# Side-chain swaps in an antibody Fv against NAD(P)H-quinone oxidoreductase subunit O

The target is NAD(P)H-quinone oxidoreductase subunit O from Thermosynechococcus vestitus.

Target sequence: MAIKKGDLVKVVAEKLANSLEALASDHRYPPYLFEGRGEVVDIRGDYAQIKFPVPTPTVWLRLDQLEVAQ

Starting Fv, numbered sequentially along each chain: VH: EVQLVQSGAEVKKPGSSVKVSCKASGGTFSDLAISWVRQAPGQGLEWMGGIIPIFDTINYAQKFQGRVTITADESTSTAYMELSSLRSEDTAVYYCARDVMVFGVFAHPFVSWGQGTLVTVSS VL: NFMLTQPHSVSESPGKTVTISCTRSSGSIGSNSVYWYQQRPGSAPTTVIYRDDERASGVPDRFSGSIDSSSNSASLTISGLKTEDEADYYCQSSDSSVNAAVFGGGTKLTVL

A model of the two together, with the target as the first chain:
Amino acid sequence: MAIKKGDLVKVVAEKLANSLEALASDHRYPPYLFEGRGEVVDIRGDYAQIKFPVPTPTVWLRLDQLEVAQ
Amino acid sequence: EVQLVQSGAEVKKPGSSVKVSCKASGGTFSDLAISWVRQAPGQGLEWMGGIIPIFDTINYAQKFQGRVTITADESTSTAYMELSSLRSEDTAVYYCARDVMVFGVFAHPFVSWGQGTLVTVSS
Amino acid sequence: NFMLTQPHSVSESPGKTVTISCTRSSGSIGSNSVYWYQQRPGSAPTTVIYRDDERASGVPDRFSGSIDSSSNSASLTISGLKTEDEADYYCQSSDSSVNAAVFGGGTKLTVL
Repeated sequence: MAIKKGDLVKVVAEKLANSLEALASDHRYPPYLFEGRGEVVDIRGDYAQIKFPVPTPTVWLRLDQLEVAQ
Repeated sequence: EVQLVQSGAEVKKPGSSVKVSCKASGGTFSDLAISWVRQAPGQGLEWMGGIIPIFDTINYAQKFQGRVTITADESTSTAYMELSSLRSEDTAVYYCARDVMVFGVFAHPFVSWGQGTLVTVSS
Repeated sequence: NFMLTQPHSVSESPGKTVTISCTRSSGSIGSNSVYWYQQRPGSAPTTVIYRDDERASGVPDRFSGSIDSSSNSASLTISGLKTEDEADYYCQSSDSSVNAAVFGGGTKLTVL
């Protein structure tokens, strides 16, 4: 599972839900994170910057909370 | 899990600077956000600033802007806080704390704390 | 740019219930998560409540957190009060406009 720039990815909901990021969140994960796919536009360390097909800014998510989508 | 160990107590004169270290273990340092919080004797907690090393993101509390410098050294898994132009009012215990990044910004749940470093500023 | 106001001290007898308030001066208390910390003398703080009402691991269920939008406040409630609960308690939230942490002034809980 080698996610790289340009890949389409989706959030693995169970891995995000059981994470420290979920505990720190304001309970405001937008639905599009779980309903669609996003494009990896940058990778830094254990994080990927994801552009979802919505008119919102990109988001940084951990690579271990993502999987390649077809 | 992640443990934070800070440098020892310091006694400083007014007008000088102090640099406190915070070494992280038990996790991947590049994944951490580190904040600095101080507590003057008998007083409450005060956030000073924080760093997200992987993104070179640094935020300072307005009160400390211009006097505080926060840095990180990934090769030693160590964050640093340097406070300059010290005054007697800067006498406090200085804590580092593990913060969390959500969507690329600090969320500020301080999930674990260093043991604290007493800095005493006296003539 | 807001403040969180807590009472300076509260006290109550063992077995009773105490509530510590945390009032936000401007903007909605619901805009950002509220966290609660316990600090015993000579020790670093420890987290008791995450994200308004989520107890940290190992924290007894007699500790609870809540949000009251009408008074623009958060509360920490400790039921079945024990002498070991005697500590300072801090609420904390975030100011998203400057990405800063904001602490309440702290409350000294005395169990008599």

All structures and binding outcomes described here are computed predictions, and none has been measured experimentally.

## Swap to heavy-chain V54

Changing heavy-chain I to V at position 54 is predicted to be harmless but no help, so the starting Fv remains the working design. The valine, in CDR-H2, lies against target R44 and Y47. The starting Fv cannot be placed reliably on the target, leaving no earlier contacts to compare.

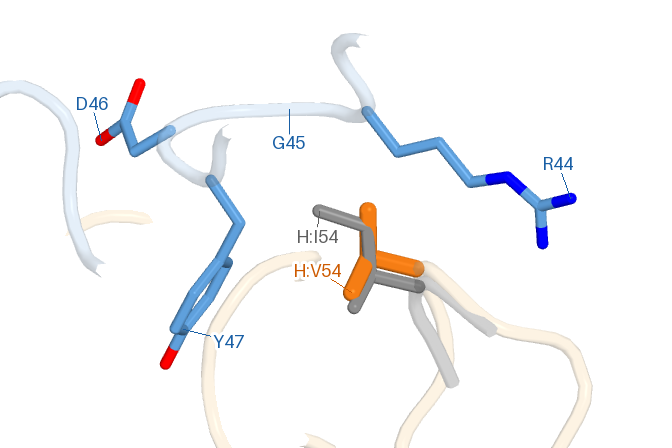
Heavy-chain I to V at position 54, with the old side chain gray, the new one orange and target R44, G45, D46 and Y47 blue. Throughout, dashed lines are the polar contacts of just the one model drawn; the text goes by what most predictions agree on, which may be fewer bonds.

## Swap to heavy-chain Y104

Predicted affinity is lower with heavy-chain G to Y at position 104, and this CDR-H3 swap is dropped. Neither version settles into a dependable pose, so contacts cannot explain the decline.

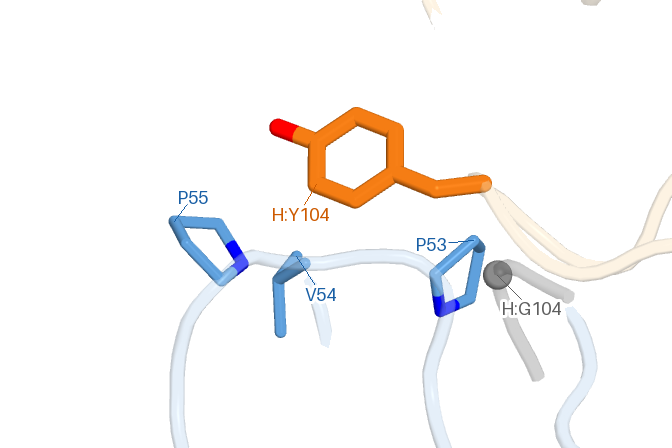
Heavy-chain G to Y at position 104 near target P53, V54 and P55, with the old binder overlaid on the new pose.

## Swaps to heavy-chain R28 and L109

With heavy-chain T to R at position 28 and P to L at position 109, the modelled interface improves, and both swaps enter the working design. A credible pose now emerges. R28 in CDR-H1 forms a salt bridge with target D46, while L109 in CDR-H3 rests on the helical target residues L23 and A24. Charge pairing and hydrophobic packing are both plausible causes, and this round cannot separate them.

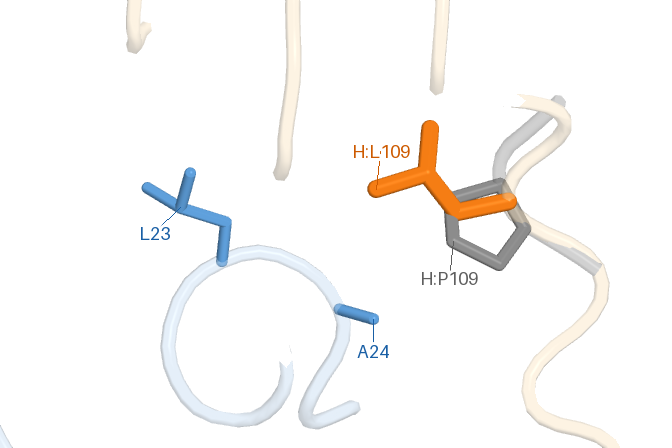
Heavy-chain P to L at position 109 beside target L23 and A24.

## Swaps to light-chain K54 and S56

Light-chain E to K at position 54 and A to S at position 56, both in CDR-L2, leave predicted affinity about level and are not kept. The lysine gives up the glutamate's contact with target L23, and position 56 has no lasting target contact in either form.

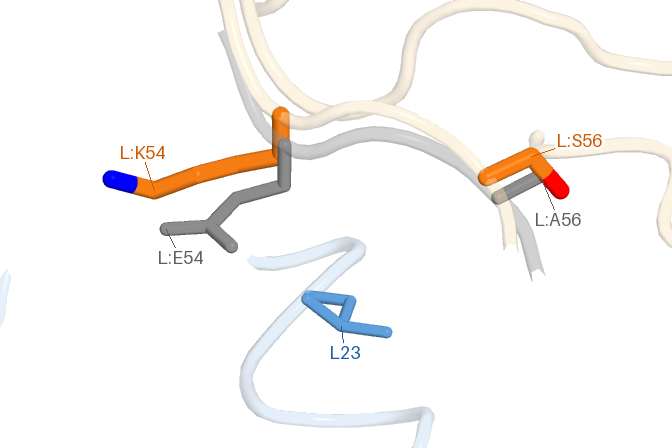
Light-chain E to K at position 54 and A to S at position 56, with target L23.

## Swap to heavy-chain Y31

Heavy-chain D to Y at position 31 is predicted to be neutral, and the working design keeps its aspartate. In CDR-H1, that aspartate sits close to the similarly charged target D46, whereas tyrosine hydrogen-bonds to D46 and also touches target Y47. Losses elsewhere, including the contact of heavy-chain V111 with target L20, may offset this apparent relief.

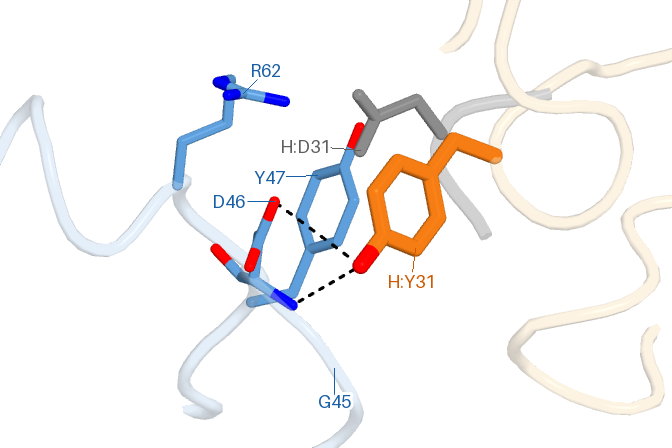
Heavy-chain D to Y at position 31 among target G45, D46, Y47 and R62.

## Swaps to heavy-chain I53 and light-chain S56

By the model, heavy-chain P to I at position 53 with light-chain A to S at position 56 makes binding about as likely as before, and the pair is set aside. Neither position engages the target steadily, before or after. Elsewhere, heavy-chain D31 gains a hydrogen bond to the target D46 backbone, while heavy-chain F103 loses one to target W60.

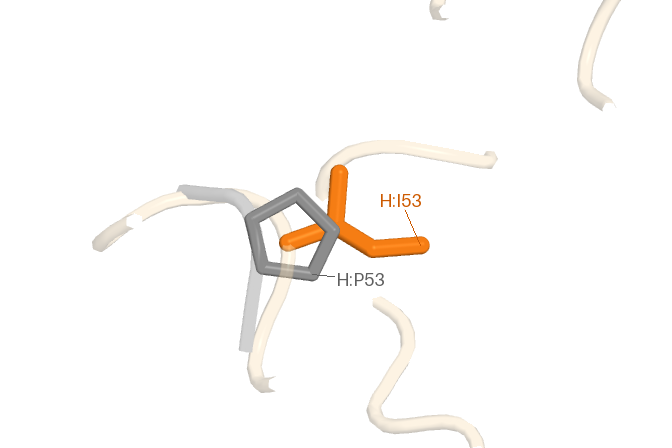
Heavy-chain P to I at position 53, with no target residue near enough to draw.

## Swaps to heavy-chain I53, M54 and S107 and light-chain K54

This round combines heavy-chain P to I at position 53, I to M at position 54 and A to S at position 107 with light-chain E to K at position 54. The set is predicted to stabilize the complex and is carried forward.

Heavy-chain M54 lies against target Y47, where the isoleucine engaged target R44. Heavy-chain position 53 still lacks a steady contact, position 107 still only grazes target A24, and light-chain K54 retains contact with target L23. Flexible methionine may suit the aromatic ring, but no single swap can claim the gain.

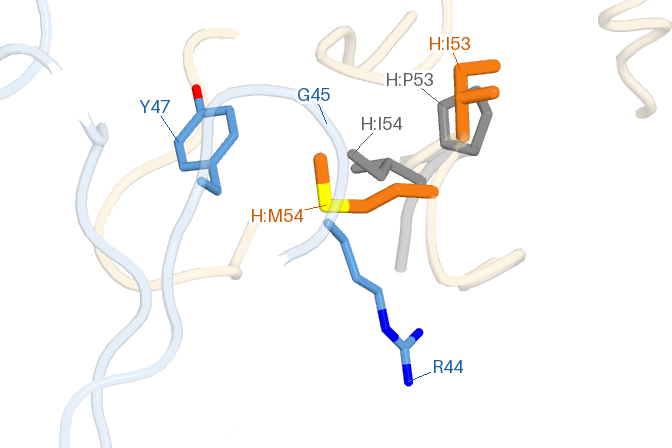
Heavy-chain I to M at position 54 and P to I at position 53, with target R44, G45 and Y47.

## Swaps to heavy-chain I31, T54 and M104 and light-chain Q33

Heavy-chain D to I at position 31, M to T at position 54 and G to M at position 104, with light-chain S to Q at position 33, are predicted to be harmful together and are discarded. Heavy-chain D31 by now forms a salt bridge with target R62, which isoleucine cannot make. Light-chain Q33 also lacks the serine's side-chain hydrogen bond to target D26. These losses may outweigh the closer packing of heavy-chain M104 against target W60.

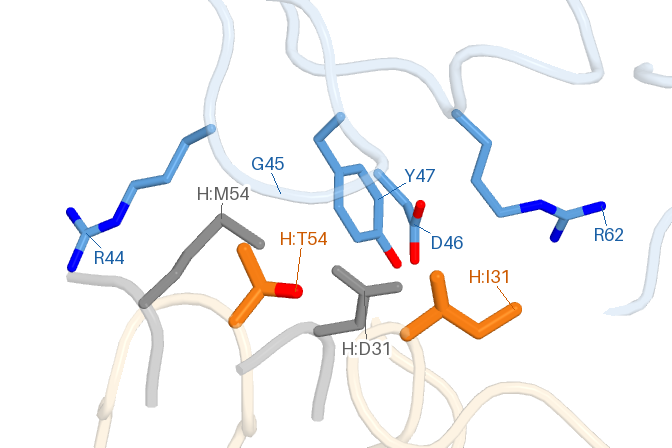
Heavy-chain D to I at position 31 and M to T at position 54, with target R44, D46, Y47 and R62.

## Swap to light-chain R32

Light-chain N to R at position 32 gives slightly higher predicted affinity and joins the working design. The CDR-L1 asparagine hydrogen-bonds to D26 in a target loop, whereas arginine lies against that residue and forms a salt bridge. Complementary charge is the likely source of the small gain.

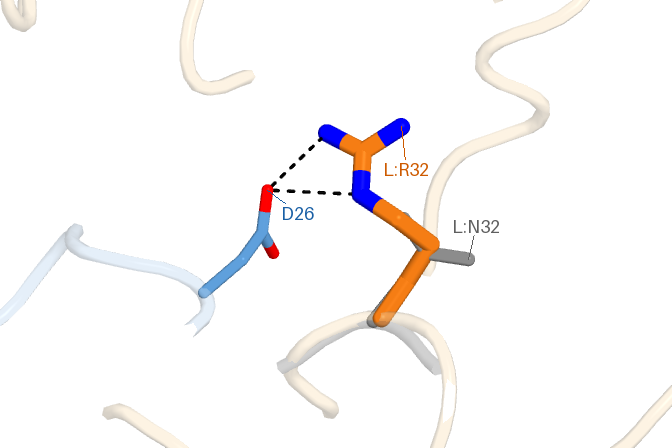
Light-chain N to R at position 32 beside target D26.

## Swaps to heavy-chain W54 and V55 and light-chain K33 and I35

Heavy-chain M to W at position 54 and F to V at position 55 accompany light-chain S to K at position 33 and Y to I at position 35. The modelled interface deteriorates sharply, and none is kept. Heavy-chain W54 spreads across target R44, Y47 and W60, but the smaller V55 no longer reaches R44. The light chain loses the side-chain hydrogen bonds from S33 to target D26 and from Y35 to the target A24 backbone, which added bulk perhaps cannot replace.

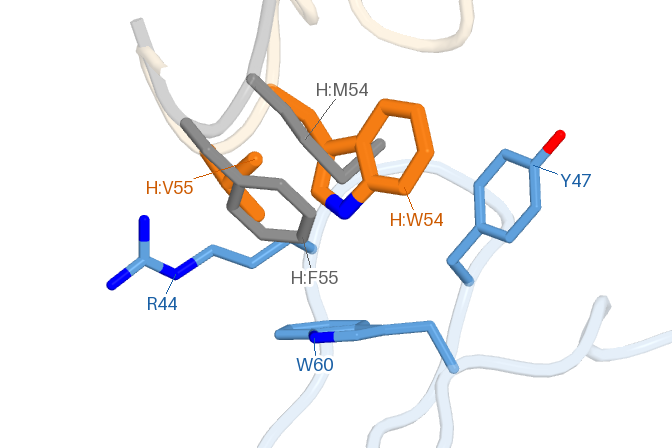
Heavy-chain M to W at position 54 and F to V at position 55, with target R44, Y47 and W60.

## Swap to heavy-chain Y31 in a changed background

Tried on the present working design, heavy-chain D to Y at position 31 is predicted to destabilize the complex greatly and is rejected. Tyrosine preserves contact with target D46 and Y47 but forfeits the salt bridge to target R62, and heavy-chain R28 loses its bridge to D46 too. When this swap was neutral, the aspartate had no R62 bridge to lose, which may explain the difference.

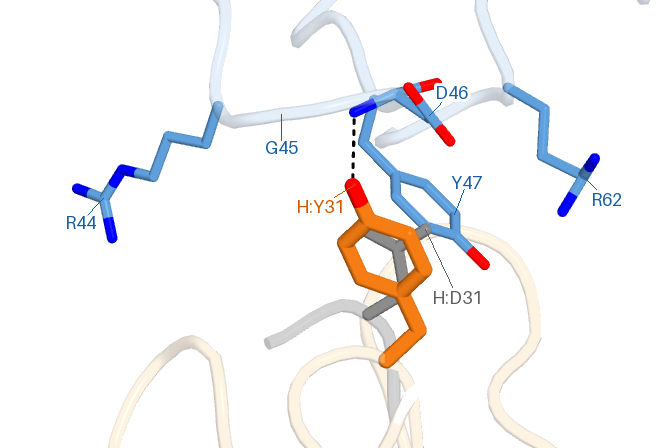
Heavy-chain D to Y at position 31, with target R44, G45, D46, Y47 and R62.

## Swaps to heavy-chain F109 and light-chain T32

Pairing heavy-chain L to F at position 109 with light-chain R to T at position 32 makes the Fv far less likely to bind, by the model, so the working design stands. Phenylalanine meets target A24 as leucine does, while the short, neutral threonine only brushes target D26. The lost salt bridge may contribute, but its earlier benefit was slight, so the larger ring may also be costly.

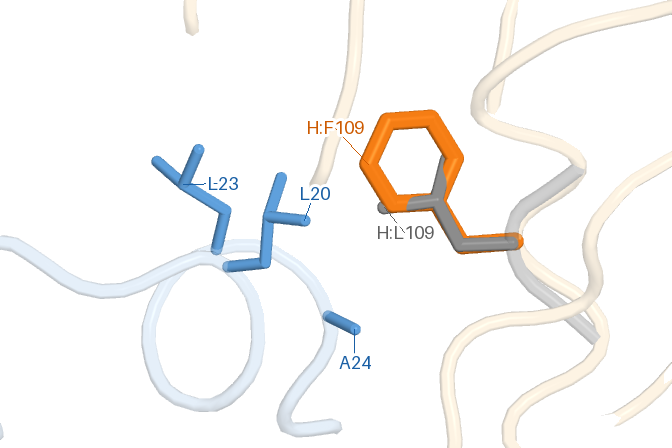
Heavy-chain L to F at position 109 near target L20, L23 and A24.

## Swaps to heavy-chain L100 and light-chain M35

Heavy-chain V to L at position 100 with light-chain Y to M at position 35 is predicted to be very harmful and is dropped. Beforehand, the valine sits against target L20 and A24, and the tyrosine hydrogen-bonds to the A24 backbone. Afterwards no reliable pose remains. Disturbing two contacts on one helix may be responsible, though their shares are unknown.

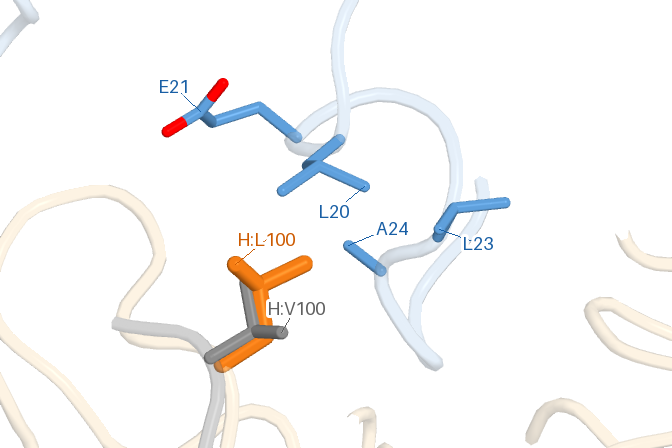
Heavy-chain V to L at position 100, with target L20, E21, L23 and A24.

## Swaps to heavy-chain I54 and light-chain N32

Two reversions, heavy-chain M to I at position 54 and light-chain R to N at position 32, lower predicted affinity and are not adopted. Isoleucine touches target R44 but loses the backbone hydrogen bond to it and the contact with target Y47. Asparagine offers target D26 a hydrogen bond in place of a salt bridge. Both changes plausibly contribute.

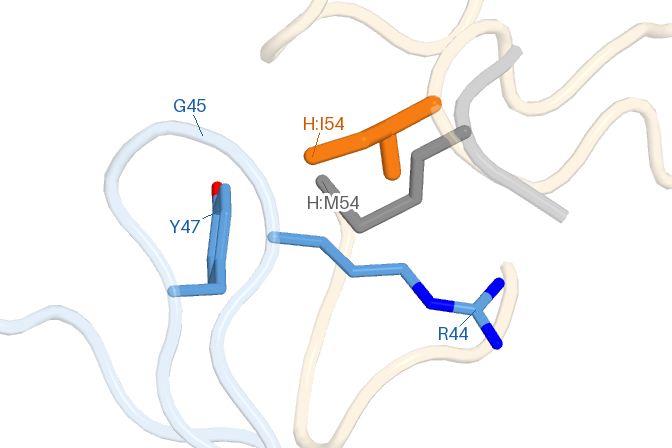
Heavy-chain M to I at position 54 near target R44, G45 and Y47.

## Swaps to heavy-chain W103 and light-chain N32, R33 and I54

Here heavy-chain F to W at position 103 comes with light-chain R to N at position 32, S to R at position 33 and K to I at position 54. The modelled interface deteriorates, and the working design is unchanged.

Heavy-chain F103 nestles among target Y29, L33, V59 and L61 and shares a backbone hydrogen bond with target W60. Tryptophan reaches target P30 but loses L61 and that bond, suggesting a poorer fit. The light chain keeps touching target L23 but surrenders its salt bridge and the serine's side-chain hydrogen bond to target D26.

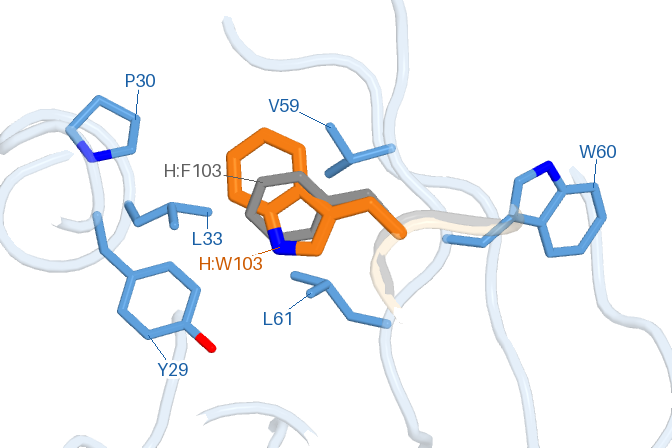
Heavy-chain F to W at position 103 among target Y29, P30, L33, V59, W60 and L61.

## Swaps to heavy-chain E54 and light-chain W35

With heavy-chain M to E at position 54 and light-chain Y to W at position 35, predicted affinity is much lower, and neither swap survives. Glutamate keeps the methionine's contacts and adds a hydrogen bond to the target G45 backbone, so its own contacts do not explain the fall. Tryptophan touches target A24 without the tyrosine's hydrogen bond, a possible cause alongside the loss of the heavy-chain D31 bond to the target D46 backbone.

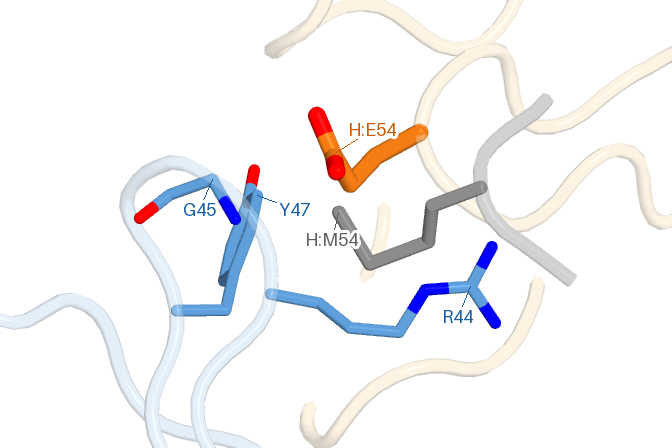
Heavy-chain M to E at position 54 beside target R44, G45 and Y47.

## Swap to heavy-chain R101

Heavy-chain M to R at position 101, in CDR-H3, is predicted to destabilize the complex and is not retained. Both side chains lie against target Y47, but arginine finds no salt bridge, and contacts elsewhere with target L20, L23 and R44 lapse. An uncharged side chain seems better suited here.

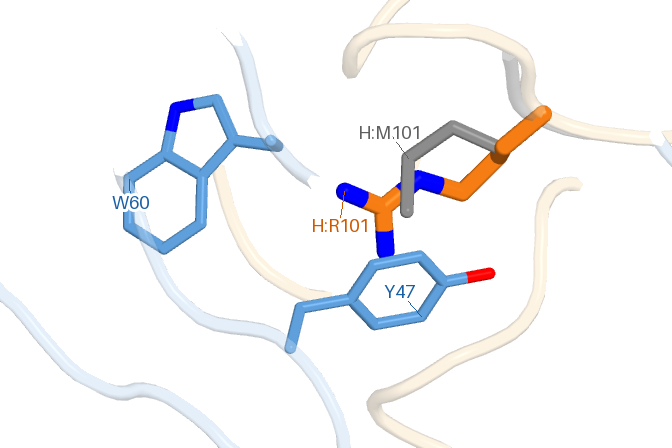
Heavy-chain M to R at position 101, with target Y47 and W60.

## The resulting design and what the target favors

The best design is the one reached with light-chain N to R at position 32. It also carries heavy-chain R28, I53, M54, S107 and L109 and light-chain K54. By the model, it is far more likely to bind than the starting Fv, although confidence in its interface is only moderate.

Final Fv: VH: EVQLVQSGAEVKKPGSSVKVSCKASGGRFSDLAISWVRQAPGQGLEWMGGIIIMFDTINYAQKFQGRVTITADESTSTAYMELSSLRSEDTAVYYCARDVMVFGVFSHLFVSWGQGTLVTVSS VL: NFMLTQPHSVSESPGKTVTISCTRSSGSIGSRSVYWYQQRPGSAPTTVIYRDDKRASGVPDRFSGSIDSSSNSASLTISGLKTEDEADYYCQSSDSSVNAAVFGGGTKLTVL

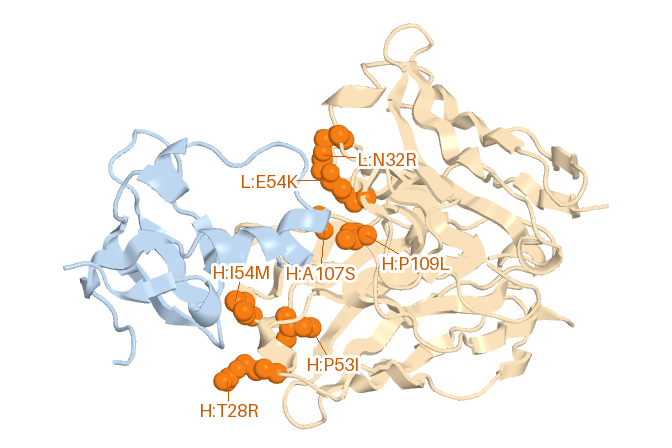
The whole final complex, with the target pale blue, the binder pale orange and side chains that differ from the start as orange spheres.

The predictions favor complementary charges, with heavy-chain R28 facing target D46, heavy-chain D31 facing target R62 and light-chain R32 facing target D26. Single swaps support the latter two.

They also favor nonpolar heavy-chain side chains. V100, V102, L109 and V111 cover the target helix around L20 and A24, and F103 occupies the patch formed by target Y29, L33, V59 and L61. Heavy-chain M54 and M101 meet target Y47, while F55 meets target R44 and W60. On the light chain, the preferred residues are hydrogen-bond donors: S33, Y35 and R51 engage the target backbone at S25, A24 and A22, respectively, while Y50 and K54 rest on target L23.

The predictions argue against a positive charge at heavy-chain position 101 and against removing heavy-chain D31 once it pairs with target R62. Replacing light-chain S33 or Y35, or enlarging heavy-chain V100, F103 or L109, also looks unfavorable, though these changes appear only in combinations. Among them, light-chain Y35 merits the most caution, since every round that replaces it brings a large predicted loss.